Shaping a nanobody against a Mycoplasma Asp23/Gls24 protein

A helical lysine stands out at this site, offering a positive charge near a strand and a leucine-rich tail. It belongs to the target, an Asp23/Gls24 family envelope stress response protein from an unclassified Mycoplasma. All structures and binding outcomes here are computed, not measured.

Target sequence: MSWINVSYHSDQVYVVQESAILDSIKLCFANNKQIKLVNRPRISIDSKRNNCYIFLDVKVKLNSNKKVNVIIKELTKSIETSVKKLINITPKNIQISLLSLY

Starting nanobody: QVQLQESGGGLVQPGGSLRLSCAASGDISNFLSIGWYRQAPGHQRELVAVKLRSNSTYYTESVKGRFTISRDNARKMVYLQMNSLKPEDTAVYYCNAIGSPLVFSYFDSDDYWGQGTQVTVSS

The predicted pose of the binder on its target:
């Protein structure tokens, strides 16, 4: 099980497990009616153990009023915010592959 | 910058068919989506059809079974085959492409539109 070290005060570190990051991401999808995960999220933790890359496969429900890129951008910002609250740094990258429409 | 140019619009009788074409000035094979929108006078522009790079498609309910979106990446063309046309399909039709990297960064995705082609369904 992978983890991230998070600095707390200048001389302390606490640990965020990969599973906590995964749960935070899944909650963002649970709160969104227009976009769903297709596969399990993948997280790549960097060698310094202070940040991560996030890889998501998704499907999107379209209607006549929102373009697919707007829907994905809004979800990406939600994930960025939620993960930043956990690890005190913006994820290095959130890569989203749009596999289908439903 | 990619430019899109529609053609193939015109006047047709109810029940007729038209094939709209959209020529792209550059490679669109890796774009997030290609699609068609339409706008009738006094109405908002509405989505007609979208096709993803994965070939998954969406059609608005009023055109399902009648319209087919397709593309030819080698010729940089997007098509809309419109069958069983109705007066309600009368509108200006716009080609759209959404260019986006596979990796969503904090940048806006590029959004490309043609200038439109008129379709009129009237007896």
């Amino acid at each position: 099980m992978s983890w991230i070290n998070v600095s707390y005060h200048s001389d302390q570190v606490y640990v965020v497990q990969e599973s906590a990051i995964l749960d935070s991401i899944k909650l963002c999808f649970a709160n969104n009616k227009q976009i769903k995960l297709v596969n399990r999220p993948r997280i790549s933790i960097d060698s310094k153990r202070n940040n991560c890359y996030i890889f998501l496969d998704v499907k999107v429900k379209l209607n006549s009023n929102k373009k697919v890129n707007v829907i994905i951008k809004e979800l990406t910002k939600s994930i960025e915010t939620s993960v930043k609250k956990l690890i005190n740094i913006t994820p290095k990258n959130i890569q989203i592959s749009l596999l289908s429409l439903y | 910058q990619v430019q899109l140019q529609e053609s193939g619009g015109g006047l047709v009788q109810p029940g007729g068919s038209l094939r709209l074409s959209c020529a792209a000035s550059g490679d669109i094979s890796n774009f997030l989506s290609i699609g068609w929108y339409r706008q009738a006078p006094g109405h908002q522009r509405e989505l007609v059809a979208v096709k993803l790079r994965s070939n998954s498609t969406y059609y608005t309910e009023s055109v399902k079974g009648r319209f087919t979106i397709s593309r030819d990446n080698a010729r940089k063309m997007v098509y809309l085959q419109m069958n069983s046309l109705k007066p309600e399909d009368t509108a200006v039709y716009y080609c759209n492409a959404i260019g986006s990297p596979l990796v969503f960064s904090y940048f806006d995705s590029d959004d490309y539109w043609g200038q439109g082609t008129q379709v009129t369904v009237s007896s």

Numbering runs sequentially along each chain, without an antibody scheme. That lysine, target Lys73, initially forms a salt bridge with Asp108 in the binder's CDR3 loop, while CDR1 and CDR2 meet the target's leucines. Each variant carries one binder replacement and is compared with the baseline, the best design so far.

What does Val103→Ile do in CDR3, where valine rests against target Gln95?

Prediction: Computed binding goes up, and this becomes the baseline. Ile103 contacts target Asn69, Ile72 and Lys73, and its backbone hydrogen-bonds to that of target Ile96. The extra carbon may help seat the loop between helix and strand.

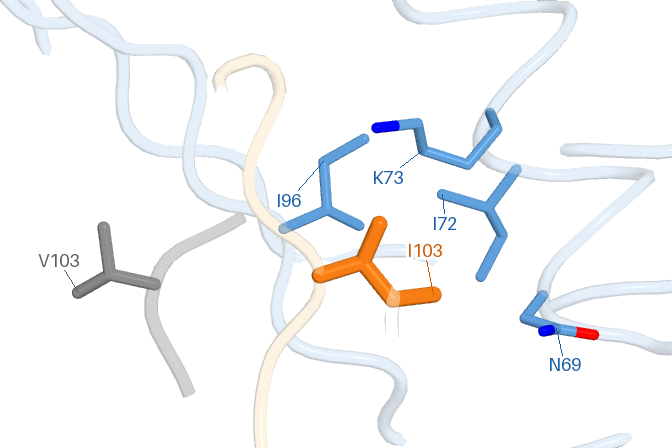
Val103→Ile, old binder overlaid on the new pose, with the old side chain gray, the new orange, and target Asn69, Ile72, Lys73 and Ile96 blue. Throughout, dashed lines are the polar contacts of just the one model drawn; the discussion ignores those that don't recur across predictions.

How does Leu52→Gln fare in CDR2, where leucine touches target Leu98, Ser100 and Leu101?

Prediction: Predicted binding is far weaker, and no reliable complex emerges. A polar amide probably suits this greasy patch poorly.

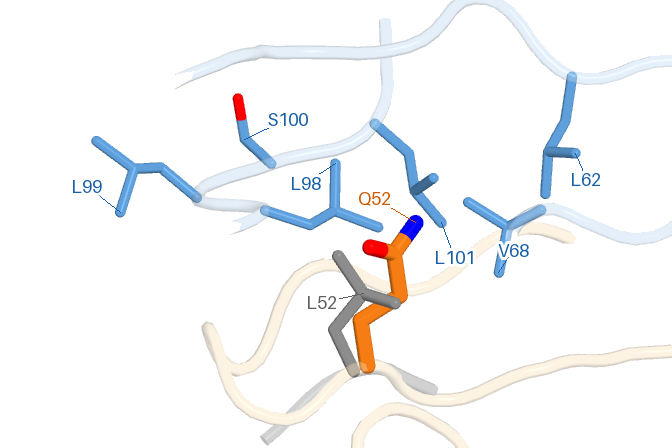
Leu52→Gln, overlaid on the baseline pose, near target Leu98, Ser100 and Leu101.

CDR2's Ser54 hydrogen-bonds to the backbone of target Leu99. What follows from Ser54→Lys?

Prediction: Computed binding goes down. Lysine lies against Leu99 instead, and CDR3 contacts shift, with binder Leu102 leaving target Gln95 and Ser97. The added bulk or charge may disturb the fit.

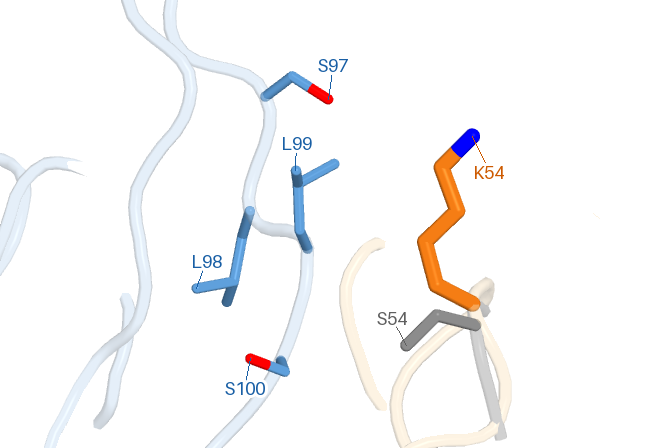
Ser54→Lys beside target Leu98, Leu99 and Ser100.

And Ser54→Gly, at that same contact with target Leu99?

Prediction: Predicted binding is about the same, and serine stays. Glycine makes no lasting contact, which suggests that the serine's hydrogen bond contributes little.

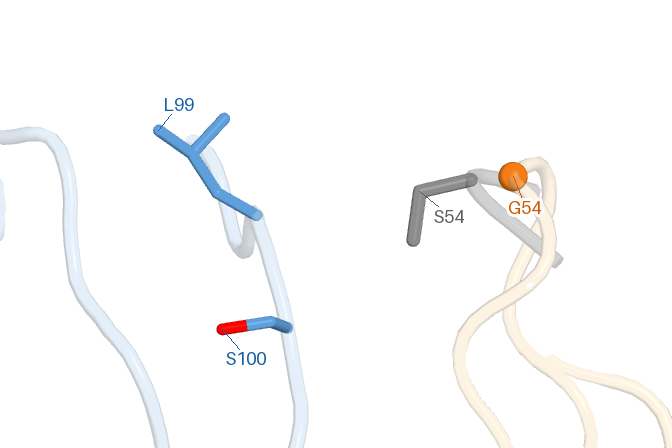
Ser54→Gly beside target Leu99 and Ser100.

What about Ser33→Arg in CDR1, where serine only grazes target Val68?

Prediction: Computed binding drops sharply, leaving the binder's placement uncertain. There may be no room for a long, charged side chain beside this valine.

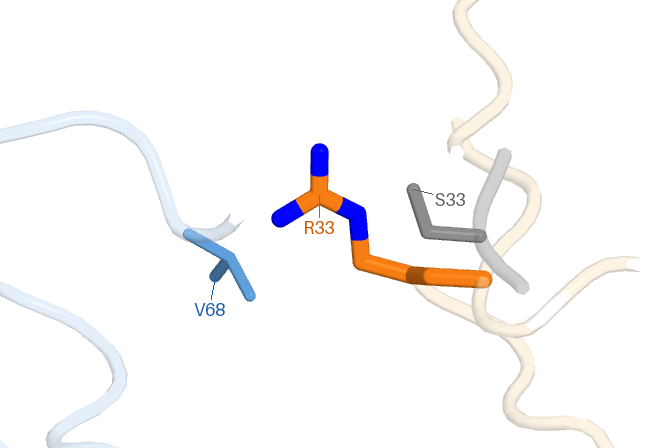
Ser33→Arg near target Val68.

In the baseline, CDR3's Tyr106 leans on target Asn93. What does Tyr106→Ile do?

Prediction: Predicted binding is much weaker. Isoleucine sits against target Asn69 and Ile72 instead, while binder Ile103 loses Asn69 and binder Leu102 loses its strand contacts. The hydrophobic replacement appears to rearrange the loop.

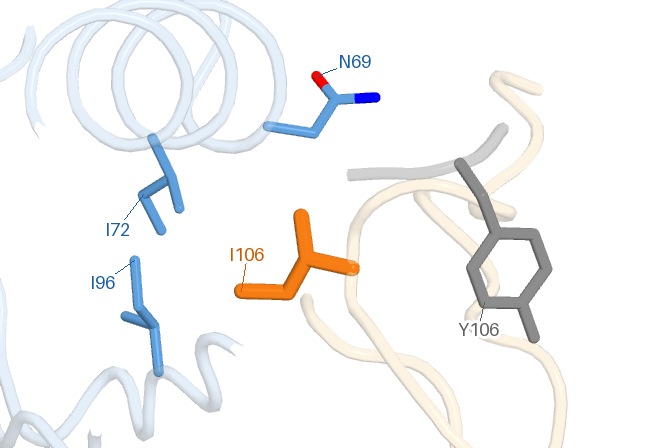
Tyr106→Ile, old binder overlaid on the new pose, with target Asn69, Ile72 and Ile96.

How does Leu32→Lys play out where CDR1 meets target Leu98?

Prediction: Computed binding falls steeply, with no dependable binding geometry. Putting a charge into a leucine-to-leucine contact is the likely cost.

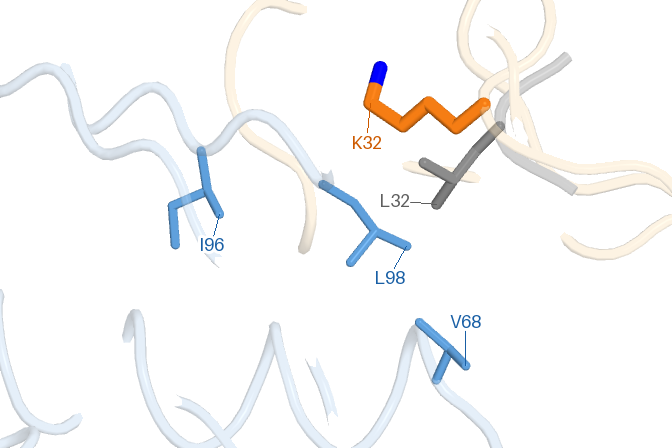
Leu32→Lys near target Val68, Ile96 and Leu98.

The binder's Ile98, in CDR3, presses against target Asn69. What comes of Ile98→Val?

Prediction: Predicted binding is weaker. Valine still reaches Asn69, but binder Ile103 loses contact with target Lys73. The smaller side chain may support the loop less well.

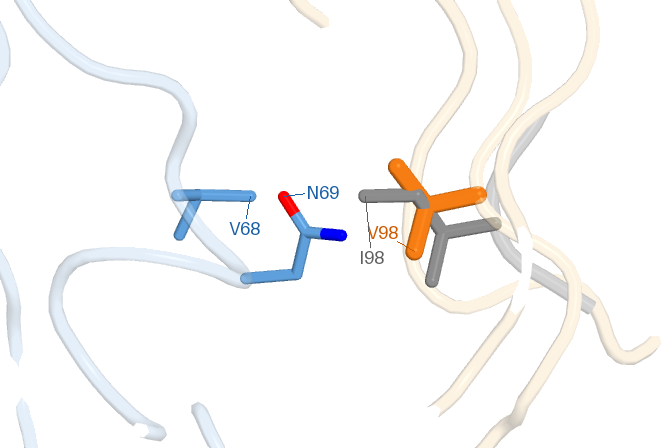
Ile98→Val beside target Val68 and Asn69.

CDR3's Phe104 touches target Gln95, and its backbone hydrogen-bonds to target Lys73. What happens with Phe104→Pro?

Prediction: Computed binding goes down. Proline only brushes target Asn93 and Ile94, and Lys73 loses its contacts with binder positions 103, 104 and 107. Reduced packing and a constrained backbone could both contribute.

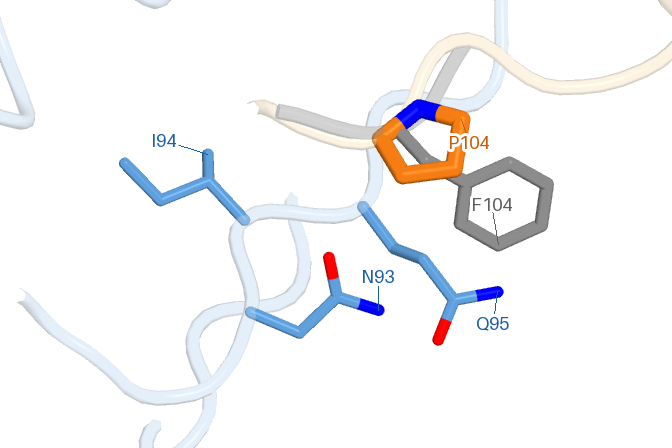
Phe104→Pro alongside target Asn93, Ile94 and Gln95.

What does Leu52→Tyr do at the leucine's contact with target Leu98, Ser100 and Leu101?

Prediction: Predicted binding is far weaker, and the complex cannot be placed with confidence. Taken with the glutamine result, this suggests that both leucine's size and its nonpolar character matter.

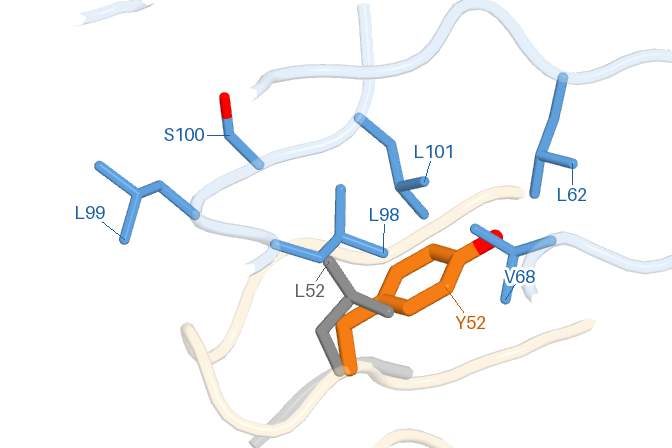
Leu52→Tyr, overlaid on the baseline pose, near target Leu98, Ser100 and Leu101.

How about Phe104→Ile, where phenylalanine engages target Gln95 and Lys73?

Prediction: Computed binding is essentially unchanged, so phenylalanine stays. Isoleucine keeps the backbone bond to Lys73 and lies against target Asn93 and Gln95, though neighboring contacts shift. An aromatic ring seems unnecessary.

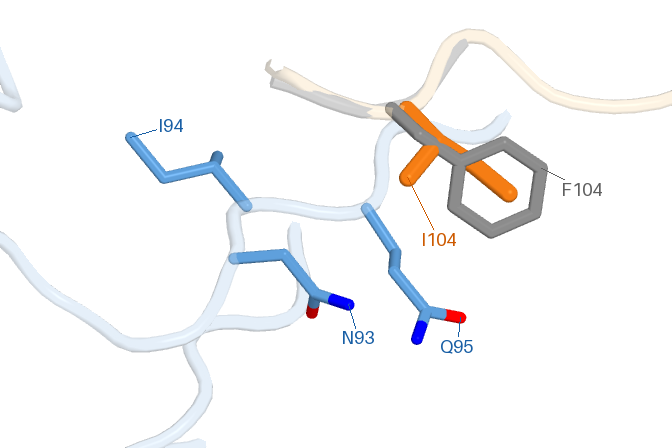
Phe104→Ile alongside target Asn93, Ile94 and Gln95.

CDR3's Ser109 makes only glancing contact with target Asn69. What follows from Ser109→Asp?

Prediction: Predicted binding is stronger, and the replacement joins the baseline. Aspartate hydrogen-bonds to Asn69, and binder Trp113 gains contact with target Lys67, although binder Asp108 loses its salt bridge to target Lys73. A carboxylate plausibly suits this lysine-flanked surface.

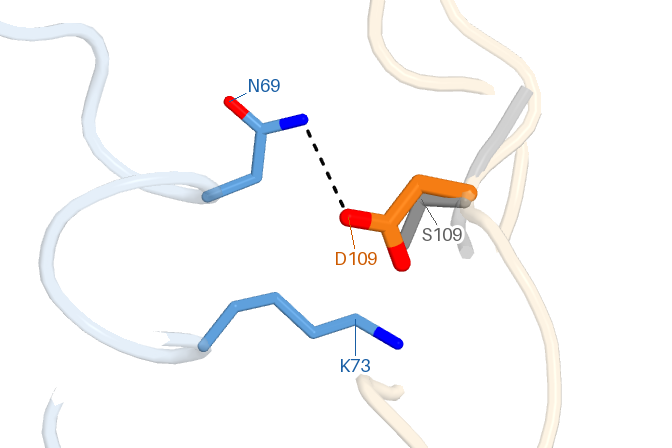
Ser109→Asp near target Asn69 and Lys73.

What does Tyr106→Arg do where tyrosine rests on target Asn93?

Prediction: Computed binding goes up, and arginine is carried forward. It keeps the Asn93 contact, bonds to that residue through its own backbone, and hydrogen-bonds to the backbone of target Pro91. Binder Ser105 also gains contact with target Thr76. A long, flexible hydrogen-bond donor seems to fit this polar edge.

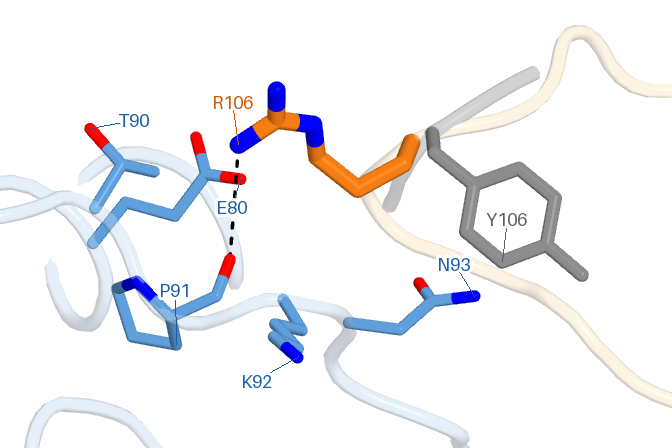
Tyr106→Arg near target Glu80, Pro91 and Asn93.

Binder Phe104 now lies against target Asn93 and Gln95, with its backbone bonded to Lys73. How does Phe104→Gly fare?

Prediction: Predicted binding is much weaker. Glycine scarcely reaches target Thr76, Asn93 and Ile94, and binder Ser105 loses target Thr76 and Glu80. A substantial side chain probably steadies this stretch of loop.

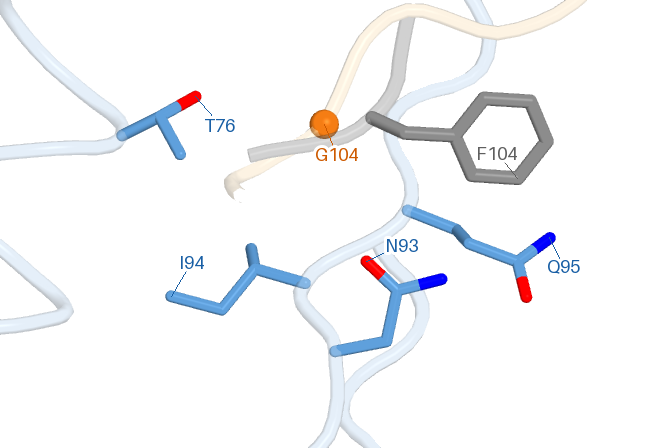
Phe104→Gly near target Thr76, Asn93, Ile94 and Gln95.

What happens with Ile98→Ser, at the binder's contact with target Asn69?

Prediction: Computed binding goes down sharply, and no trustworthy arrangement is found. Alongside valine's milder loss, this points to a need for hydrophobic bulk.

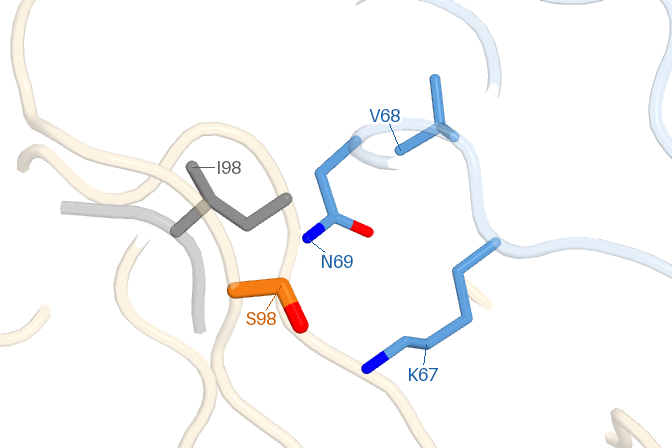
Ile98→Ser beside target Lys67, Val68 and Asn69.

CDR3's Ser105 touches target Thr76 and hydrogen-bonds with target Glu80, Asn93 and the Ile94 backbone. What does Ser105→Arg bring?

Prediction: Predicted binding is far weaker. Arginine forms a salt bridge with Glu80 and still touches Thr76 and Ile94, but the hydrogen bonds to Asn93 and Ile94 disappear. The charge pair apparently cannot replace serine's close-fitting network.

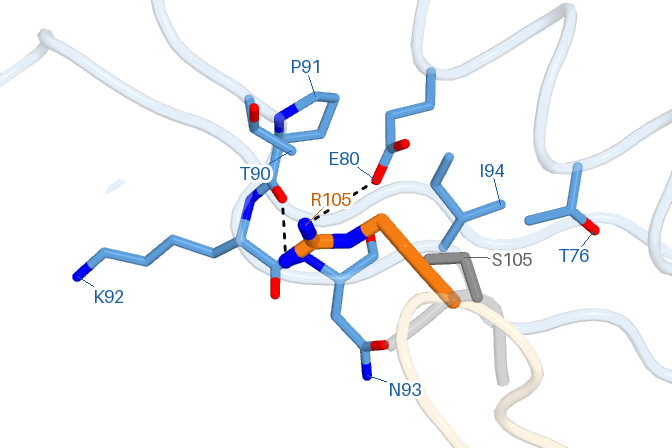
Ser105→Arg among target Thr76, Glu80, Asn93 and Ile94.

What about Tyr58→Leu in CDR2, where tyrosine sits against target Leu62?

Prediction: Computed binding falls a long way, with no convincing docked structure to explain it. Leucine may lack the ring's reach or flat face.

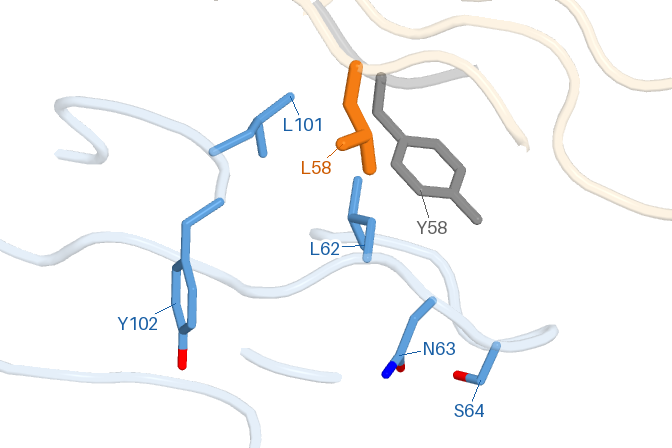
Tyr58→Leu near target Leu62 and Leu101.

CDR3's Phe107 hydrogen-bonds to target Lys73 through its backbone. What comes of Phe107→Ile?

Prediction: Predicted binding holds about level, and the baseline stays. Isoleucine makes the same bond, probably because it depends little on the side chain.

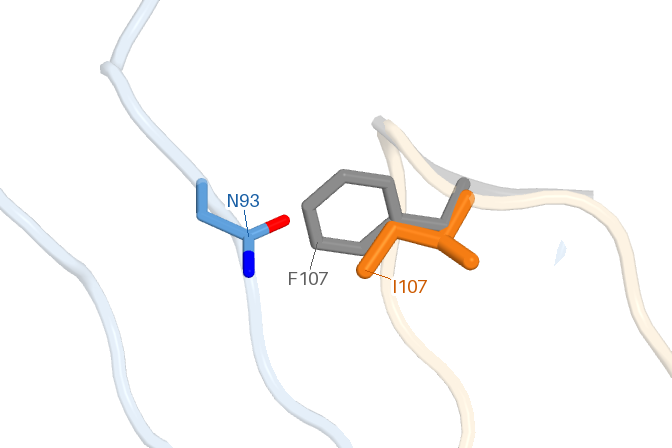
Phe107→Ile near target Asn93.

The best design overall is Val103→Ile/Tyr106→Arg/Ser109→Asp. Its predicted binding is far stronger than the starting nanobody's, and its interface is modelled with confidence.

Final sequence: QVQLQESGGGLVQPGGSLRLSCAASGDISNFLSIGWYRQAPGHQRELVAVKLRSNSTYYTESVKGRFTISRDNARKMVYLQMNSLKPEDTAVYYCNAIGSPLIFSRFDDDDYWGQGTQVTVSS

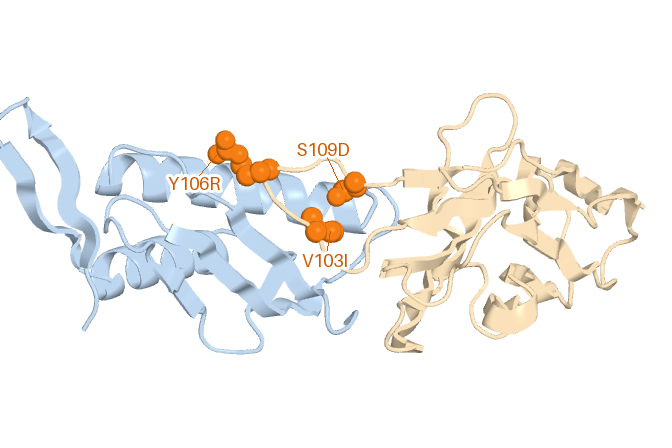
The final complex, target pale blue and binder pale orange, with the side chains of Val103→Ile/Tyr106→Arg/Ser109→Asp as orange spheres.

So what does this target want from a binder? At its leucine patch, the predictions favor keeping binder Leu32, Leu52 and Tyr58. Along its helix and strand, they favor isoleucine at binder positions 98 and 103, a bulky hydrophobic residue such as phenylalanine or isoleucine at 104, and a small, hydrogen-bonding serine at 105. Charges fit at the polar margins: binder Arg106 reaches the target's backbone, and binder Asp109 pairs with target Asn69 and, in the final model, Lys73.

The predictions tolerate glycine at binder position 54 and isoleucine at 107. They argue against long, positively charged side chains at 32, 33, 54 and 105, glutamine or tyrosine at 52, leucine at 58, smaller residues at 98, glycine or proline at 104, and isoleucine at 106.